A nanobody against a RelE/ParE family toxin

The starting design was a 123-residue nanobody (VHH) modelled against a type II toxin-antitoxin system RelE/ParE family toxin from Phyllobacteriaceae. All structures and binding outcomes here were predicted, and none was measured.

Target sequence: MAYRLIFAPLAERDLAEIEAFISVESPLAAQRMILRFEKAAMMLTERPYVGAPVLLPKRRGLRKWTVSPYVIFYRIADEELQIVRILHSARDIHRQLPTE

Starting nanobody: QVQLVESGGGLVQAGGSLRLSCAASESLFSFRVMGWFRQAPGPEREFVATISILSGYTYYRNSVKGRFTISRDNAKNTVYLQMNNMKPEDTAVYYCAASRLYFSTDPDRFQYWGQGTQVTVSS

Modelled complex:
């Protein structure tokens, strides 16, 4: 069974912010970065357990996958692969990840 | 207004082939994703195939992998679904859809829809 690919509203905002940020310097580089996220998300629908578990309190079932310099945070539920956040690896993930 | 017009549906015997076309009223590059969904009798449209417009990456429902191919012709603003080795369970109304949002297989993330074309596979 293929997982349905779902982006949470916060993840959509993350994508828009990343695209806008990179586009200031290079719209082409921004497009390439977004395509790297799409490729990773498609791969995760096929191999959902390859990402590492997030080892933080109150983040049950959350996993991560790096698309340098960003990290995709995602969850597997009910035939869905849910992209929860996409954050720069240097950011304080304690403050940026939603709690359950 | 964005318009998507499907063609190519019809009746086919099991094991046969059909090719669906979806002509867009504007450049395909105005979208991030285009794809095909289908609805058998029942409440929900199910994902069949999508193509990312910029990358050309394609994604398929598992039950159609190896049998169906999504492709496009940017000069004609047209997306295609080649359906081979068709089965009775492929019988449905097929819809072309397009989205300006980031990639997804969720029909709720597609803003633009064609009218639908009936595909019937007889056994």
């Amino acid at each position: 069974m293929a997982y349905r690919l779902i982006f949470a509203p916060l993840a959509e905002r993350d994508l828009a912010e990343i695209e806008a940020f990179i586009s200031v310097e290079s719209p082409l580089a921004a497009q390439r970065m977004i395509l790297r996220f799409e490729k990773a998300a498609m791969m995760l629908t096929e191999r959902p357990y390859v990402g590492a578990p997030v080892l933080l309190p109150k983040r049950r079932g959350l996993r991560k996958w790096t698309v340098s310099p960003y990290v995709i945070f995602y969850r597997i539920a009910d035939e869905e692969l849910q992209i929860v956040r996409i954050l720069h690896s240097a950011r304080d993930i304690h403050r940026q990840l939603p709690t359950e | 207004q964005v318009q998507l017009v499907e063609s190519g549906g019809g009746l086919v015997q099991a094991g046969g082939s059909l090719r669906l076309s979806c002509a867009a009223s504007e450049s395909l590059f105005s979208f991030r994703v285009m794809g095909w969904f289908r609805q058998a009798p029942g409440p929900e449209r199910e994902f069949v195939a999508t193509i990312s417009i910029l990358s050309g990456y394609t994604y398929y429902r598992n039950s159609v992998k190896g049998r169906f191919t999504i492709s496009r012709d940017n000069a004609k603003n047209t997306v295609y679904l080649q359906m081979n080795n068709m089965k009775p369970e492929d019988t449905a109304v097929y819809y072309c859809a397009a989205s300006r949002l980031y990639f997804s297989t969720d029909p709720d993330r597609f803003q633009y829809w064609g009218q639908g074309t009936q595909v019937t596979v007889s056994s």

Residues are numbered sequentially along each chain, without an antibody scheme. The nanobody's CDR2 lay against the target helix bearing L35, E38, K39 and M42, while CDR3 reached from the helical residues E12, L15 and A16 to the strand containing L5 and I6. Binder R32 and K65 formed salt bridges with target E19 and E46, respectively. Each round altered the best design so far, called the baseline.

1. The first replacement, Y102E, removed a CDR3 tyrosine that rested against target L15, A16 and I34 and hydrogen-bonded to E19. Predicted binding was weaker, and the baseline stood. No reliable pose emerged, probably because glutamate gave up the ring's nonpolar surface and brought negative charge near target E12 and E19.

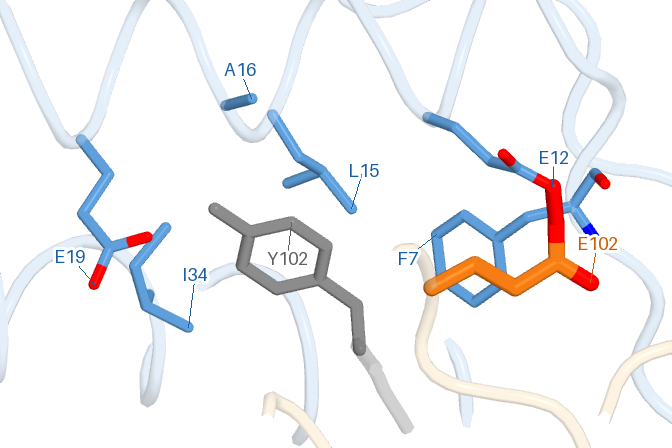
Y102E, with the old side chain gray, the new one orange, and target residues including L15, A16, E19 and I34 blue. Here and below, any dashes link polar atoms that lie close in one sampled model; the text counts only contacts that most of the models share.

2. L54T/F103I changed a CDR2 leucine that grazed target Q31 and L35 and a CDR3 phenylalanine touching L5, E38 and M42. Computed binding went up, and the pair entered the baseline. T54 met target I34, and I103 retained E38 and M42. Binder S55 gained a hydrogen bond to E38, and Y59 switched its own from T45 to E46. Smaller side chains may have let the loops settle closer, though neither replacement was tested alone.

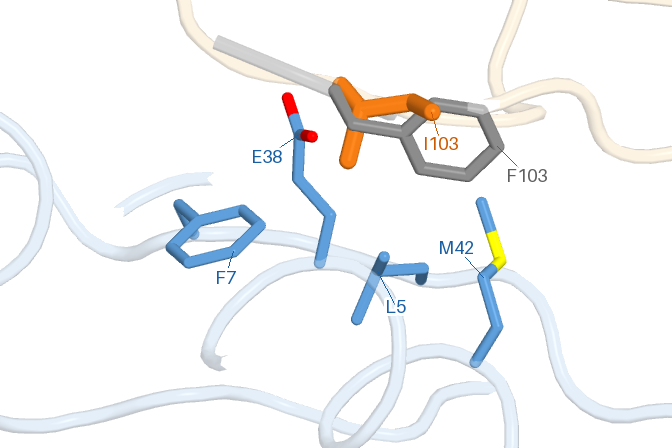
F103I beside target L5, F7, E38 and M42.

3. S55Y/Y102S replaced the serine contacting target L35 and E38, together with the tyrosine spanning E12, L15, A16, E19 and I34. The variant was far inferior by the score and was dropped. Y55 reached target E19, Q31 and I34, while S102 touched only F7 and E12. Both serine hydrogen bonds from CDR2 to E38 vanished, suggesting that the relocated ring disturbed that loop without making up for Y102.

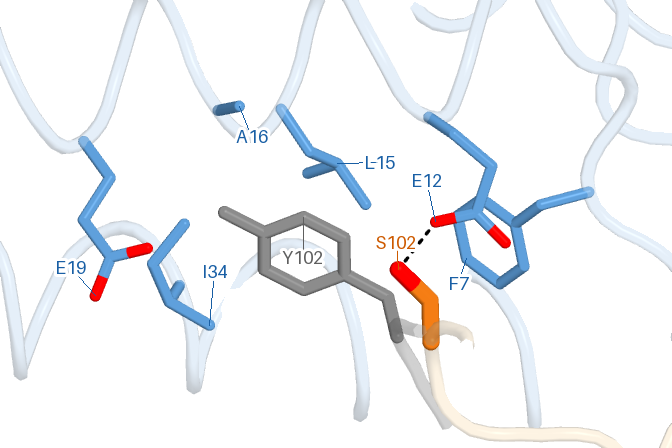
Y102S among target F7, E12, L15, A16, E19 and I34.

4. T54Y put an aromatic ring in place of the threonine touching target I34. By the model, this design was much less likely to bind, and T54 stayed. The complex could not be placed with confidence, plausibly because tyrosine was too bulky for the space.

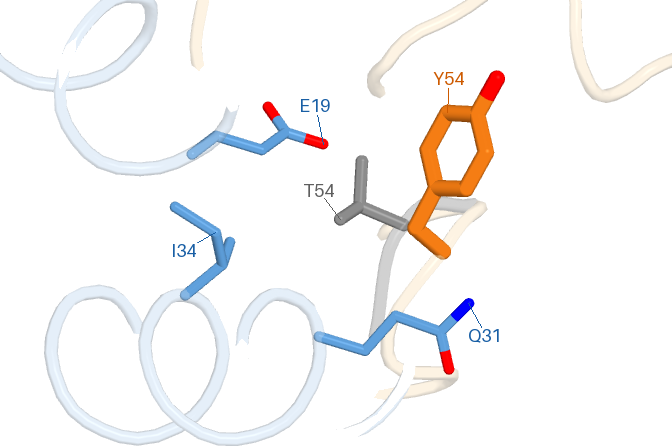
T54Y laid onto the earlier pose, near target E19, Q31 and I34.

5. Y57Q/R109H altered a CDR2 tyrosine lying across target L35, E38, K39 and M42, and a CDR3 arginine that bonded to the F7 backbone and paired with E12. Computed binding fell sharply, leaving the baseline unchanged. There was no dependable pose to inspect; losing the broad ring, the salt bridge or both could have been responsible.

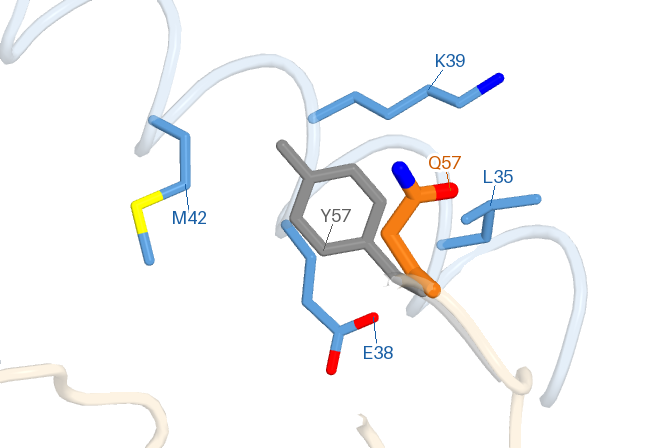
Y57Q superimposed on the earlier pose, with target L35, E38, K39 and M42.

6. In CDR3, L101K replaced a leucine that leaned against target E12. The change was predicted to be helpful and was carried forward. Lysine only brushed E12, so direct contacts did not explain the gain, although a positive charge may have suited the acidic surroundings.

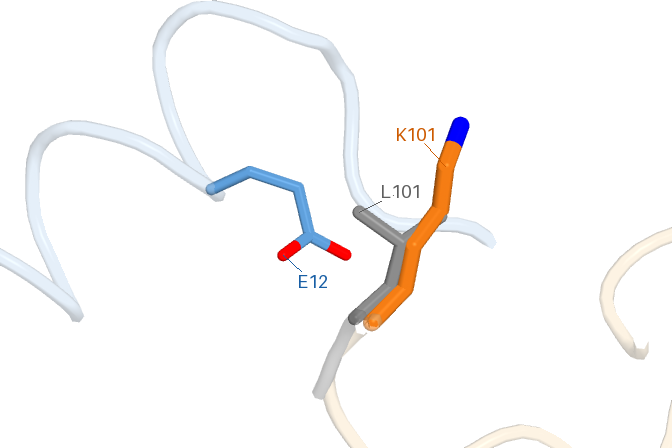
L101K next to target E12.

7. M34A shortened a CDR1 methionine that had no lasting contact with the target. Predicted binding was essentially unchanged, and the baseline kept methionine. Alanine likewise made no steady contact, as expected of a position outside the interface, though binder K101 drew closer to target E12.

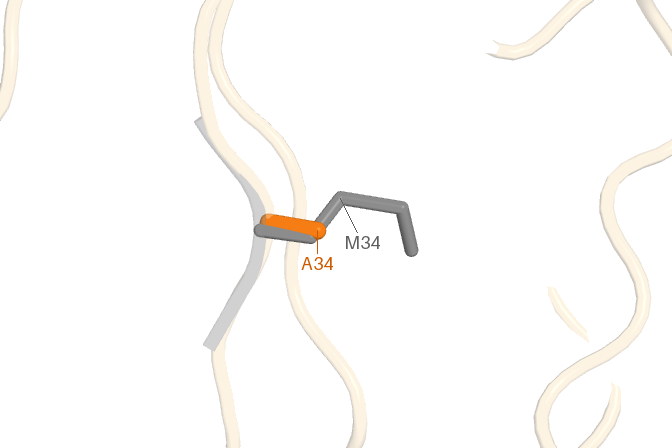
M34A, with no target residue near enough to be drawn.

8. M34A/R109M combined that same replacement with the removal of an arginine that, in this baseline's model, only skimmed target F7. The pair was predicted to be harmless, but it was not adopted. M109 lay against target I6, and K101 again met E12. The nonpolar contact may have offset whatever the arginine had contributed.

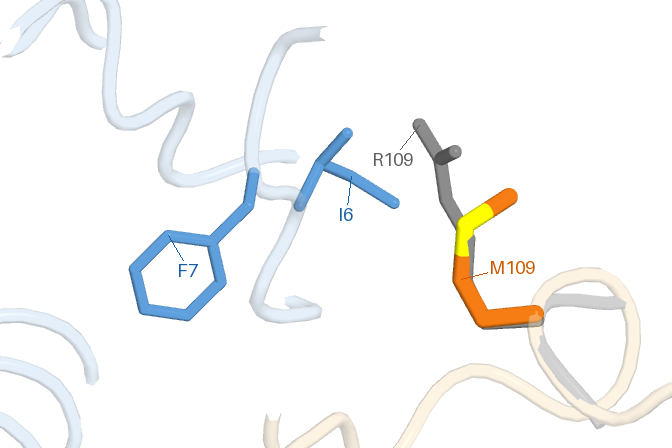
R109M alongside target I6 and F7.

9. Y57F removed the hydroxyl from the ring covering target L35, E38, K39 and M42. The variant was about level by the score, so tyrosine remained. Phenylalanine touched the same residues, implying that the ring did the work here and the hydroxyl was dispensable.

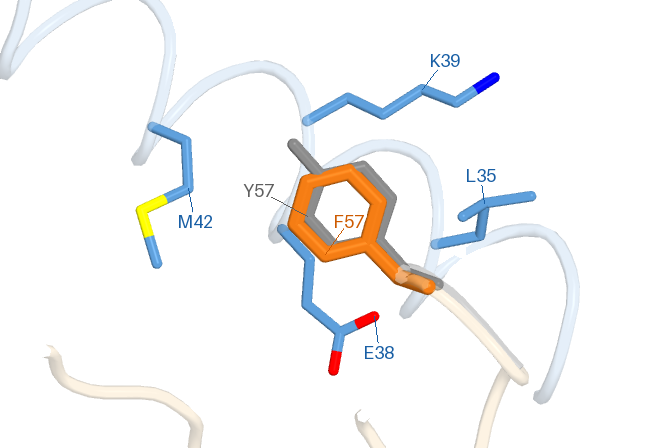
Y57F against target L35, E38, K39 and M42.

10. Y102I substituted a branched aliphatic side chain for the tyrosine that touched target E12, L15, A16 and I34 and bonded to E19. Predicted binding was far weaker, and the replacement was discarded. The model found no convincing pose. Hydrophobicity alone was apparently insufficient without tyrosine's reach, flat shape and hydroxyl.

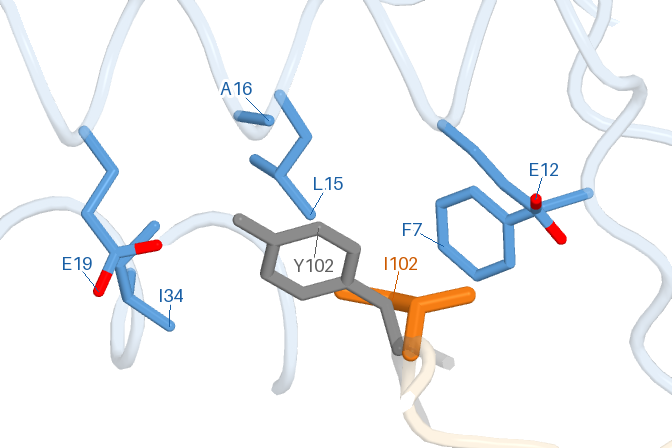
Y102I surrounded by target F7, E12, L15, A16, E19 and I34.

11. Y59P/Q111D changed a CDR2 tyrosine that touched target M42 and hydrogen-bonded to E46, and a CDR3 glutamine with no steady target contact. This design was superior by the score and became the baseline. P59 kept only M42, and D111 stayed clear of the target. Binder T105 gained a hydrogen bond to the L5 backbone and K101 met E12, while Y102 lost its bond to the A16 backbone and I103 left M42. These shifts offered no clear explanation; proline may have stiffened the loop, but neither replacement could be credited separately.

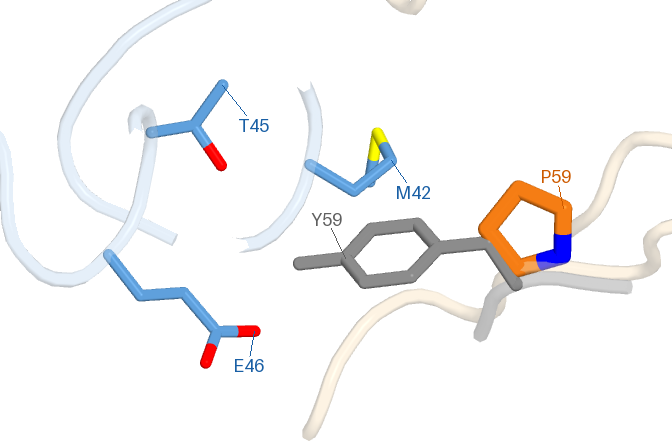
Y59P near target M42, T45 and E46.

12. K101R/I103N exchanged the lysine against target E12 and the isoleucine against F7 and E38. Computed binding went down, and both were rejected. R101 and N103 made only glancing contacts, although Y102 recovered its bond to the A16 backbone. Since arginine preserved the charge, the lost nonpolar packing at 103 was the likelier, though unproven, cause.

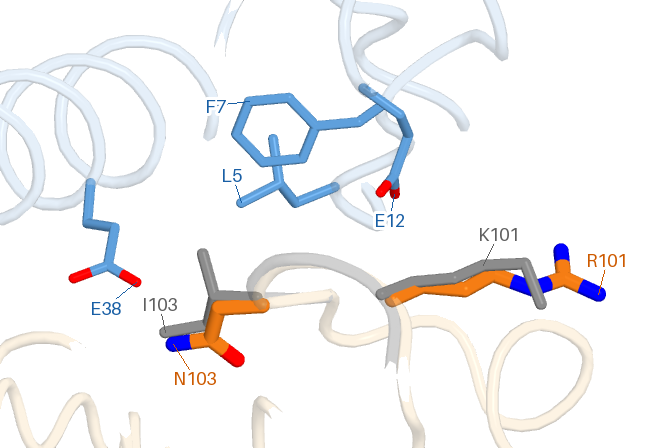
I103N and K101R with target L5, F7, E12 and E38.

13. Y102F deleted the hydroxyl through which the tyrosine, seated against target E12, L15, A16 and I34, bonded to E19. The model judged the variant less likely to bind, and Y102 was retained. F102 still touched E12, L15 and I34 but lost A16 and the E19 bond. Unlike at binder position 57, the hydroxyl appeared to matter.

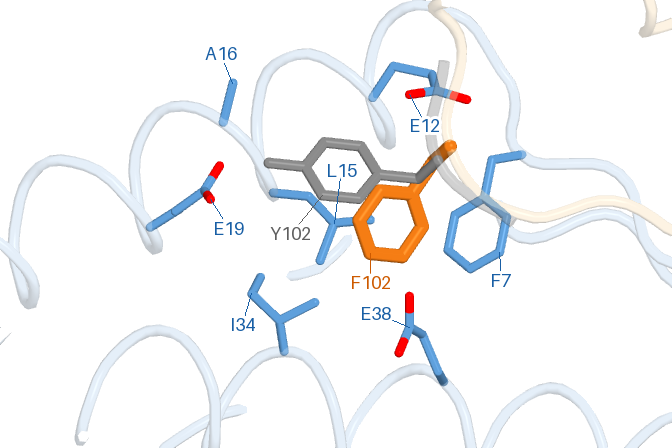
Y102F amid target residues including E12, L15, A16, E19 and I34.

14. R109Y replaced an arginine that now touched target I6, hydrogen-bonded to the F7 backbone and formed a salt bridge with E12. It was predicted to be harmful, and arginine stayed. Y109 lay against I6 and F7 but made neither polar interaction, which probably cost more than the ring supplied.

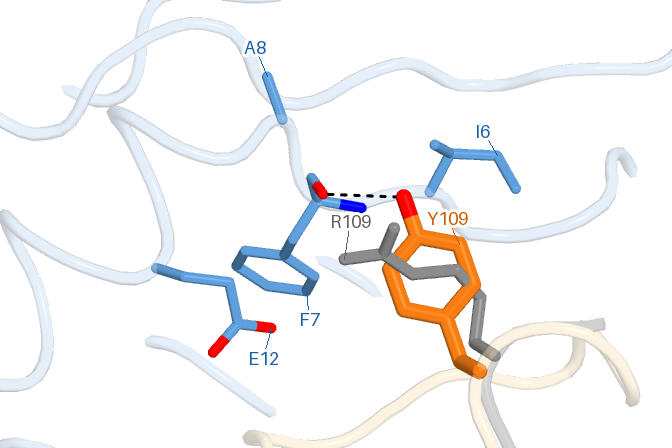
R109Y beside target I6, F7, A8 and E12.

15. T58G/P59Y changed a CDR2 threonine without steady target contact and returned the proline touching target M42 to tyrosine. Predicted binding was much weaker, so the baseline held. Y59 contacted E38, K39 and M42, but binder S55 and Y57 lost E38, and T54 moved from I34 to Q31. Because tyrosine had served in earlier baselines, loosening of the loop by glycine may have contributed, though this was not isolated.

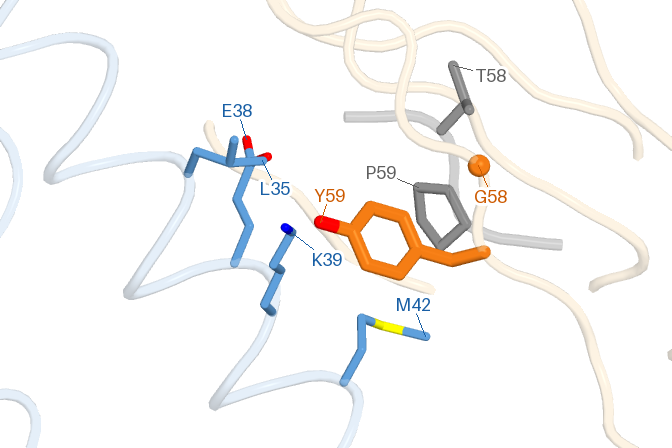
P59Y and T58G near target L35, E38, K39 and M42.

16. S104R/R109M removed the serine hydrogen-bonded to the target's L5 backbone and the arginine engaging I6, F7 and E12. The combination was inferior by the score and was set aside. R104 took over the E12 salt bridge and M109 touched I6, but the bonds these positions had made to the L5 and F7 backbone were gone. Moving the charge apparently could not replace that hold on the strand.

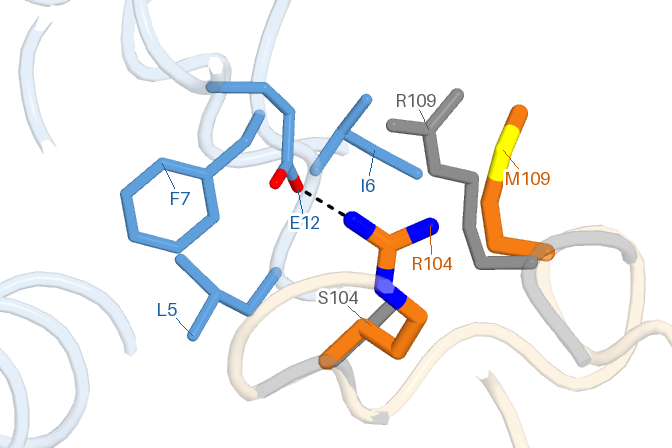
S104R and R109M with target L5, I6, F7 and E12.

The best design came from round 11 and carried L54T/Y59P/L101K/F103I/Q111D. Its interface was modelled with confidence, and its predicted binding was far stronger than that of the starting nanobody.

Final nanobody: QVQLVESGGGLVQAGGSLRLSCAASESLFSFRVMGWFRQAPGPEREFVATISITSGYTPYRNSVKGRFTISRDNAKNTVYLQMNNMKPEDTAVYYCAASRKYISTDPDRFDYWGQGTQVTVSS

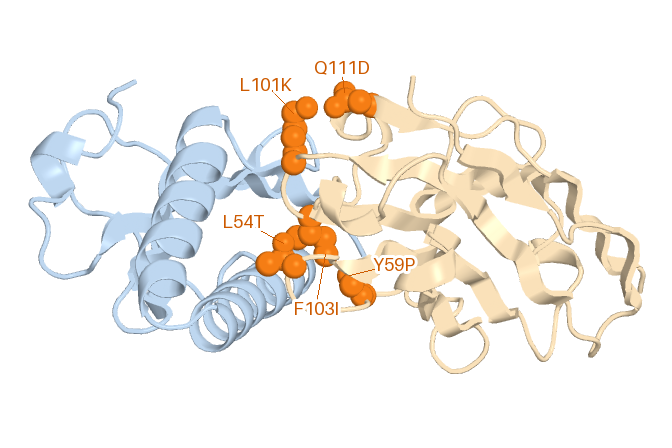
The whole final complex, with the target pale blue, the binder pale orange and side chains differing from the start as orange spheres.

For this target, the predictions favored above all a tyrosine at binder position 102, with its ring against target L15, A16 and I34 and its hydroxyl at E19. Either tyrosine or phenylalanine served at 57, across target L35 to M42. Nearby, they favored small polar residues at 54 and 55, with proline at 59 and isoleucine at 103, although only position 54 among these was varied alone. Toward target E12 they preferred lysine at 101 and arginine at 109, the latter chiefly when it formed its salt bridge and joined binder S104 and T105 in bonding to the strand backbone. The models argued against any tested substitute for Y102 and against tyrosine at 54 or 109. Less certainly, since the evidence came from paired replacements, they also disfavored bulk at 55, loss of the ring at 57, glycine at 58, asparagine at 103 and arginine at 104.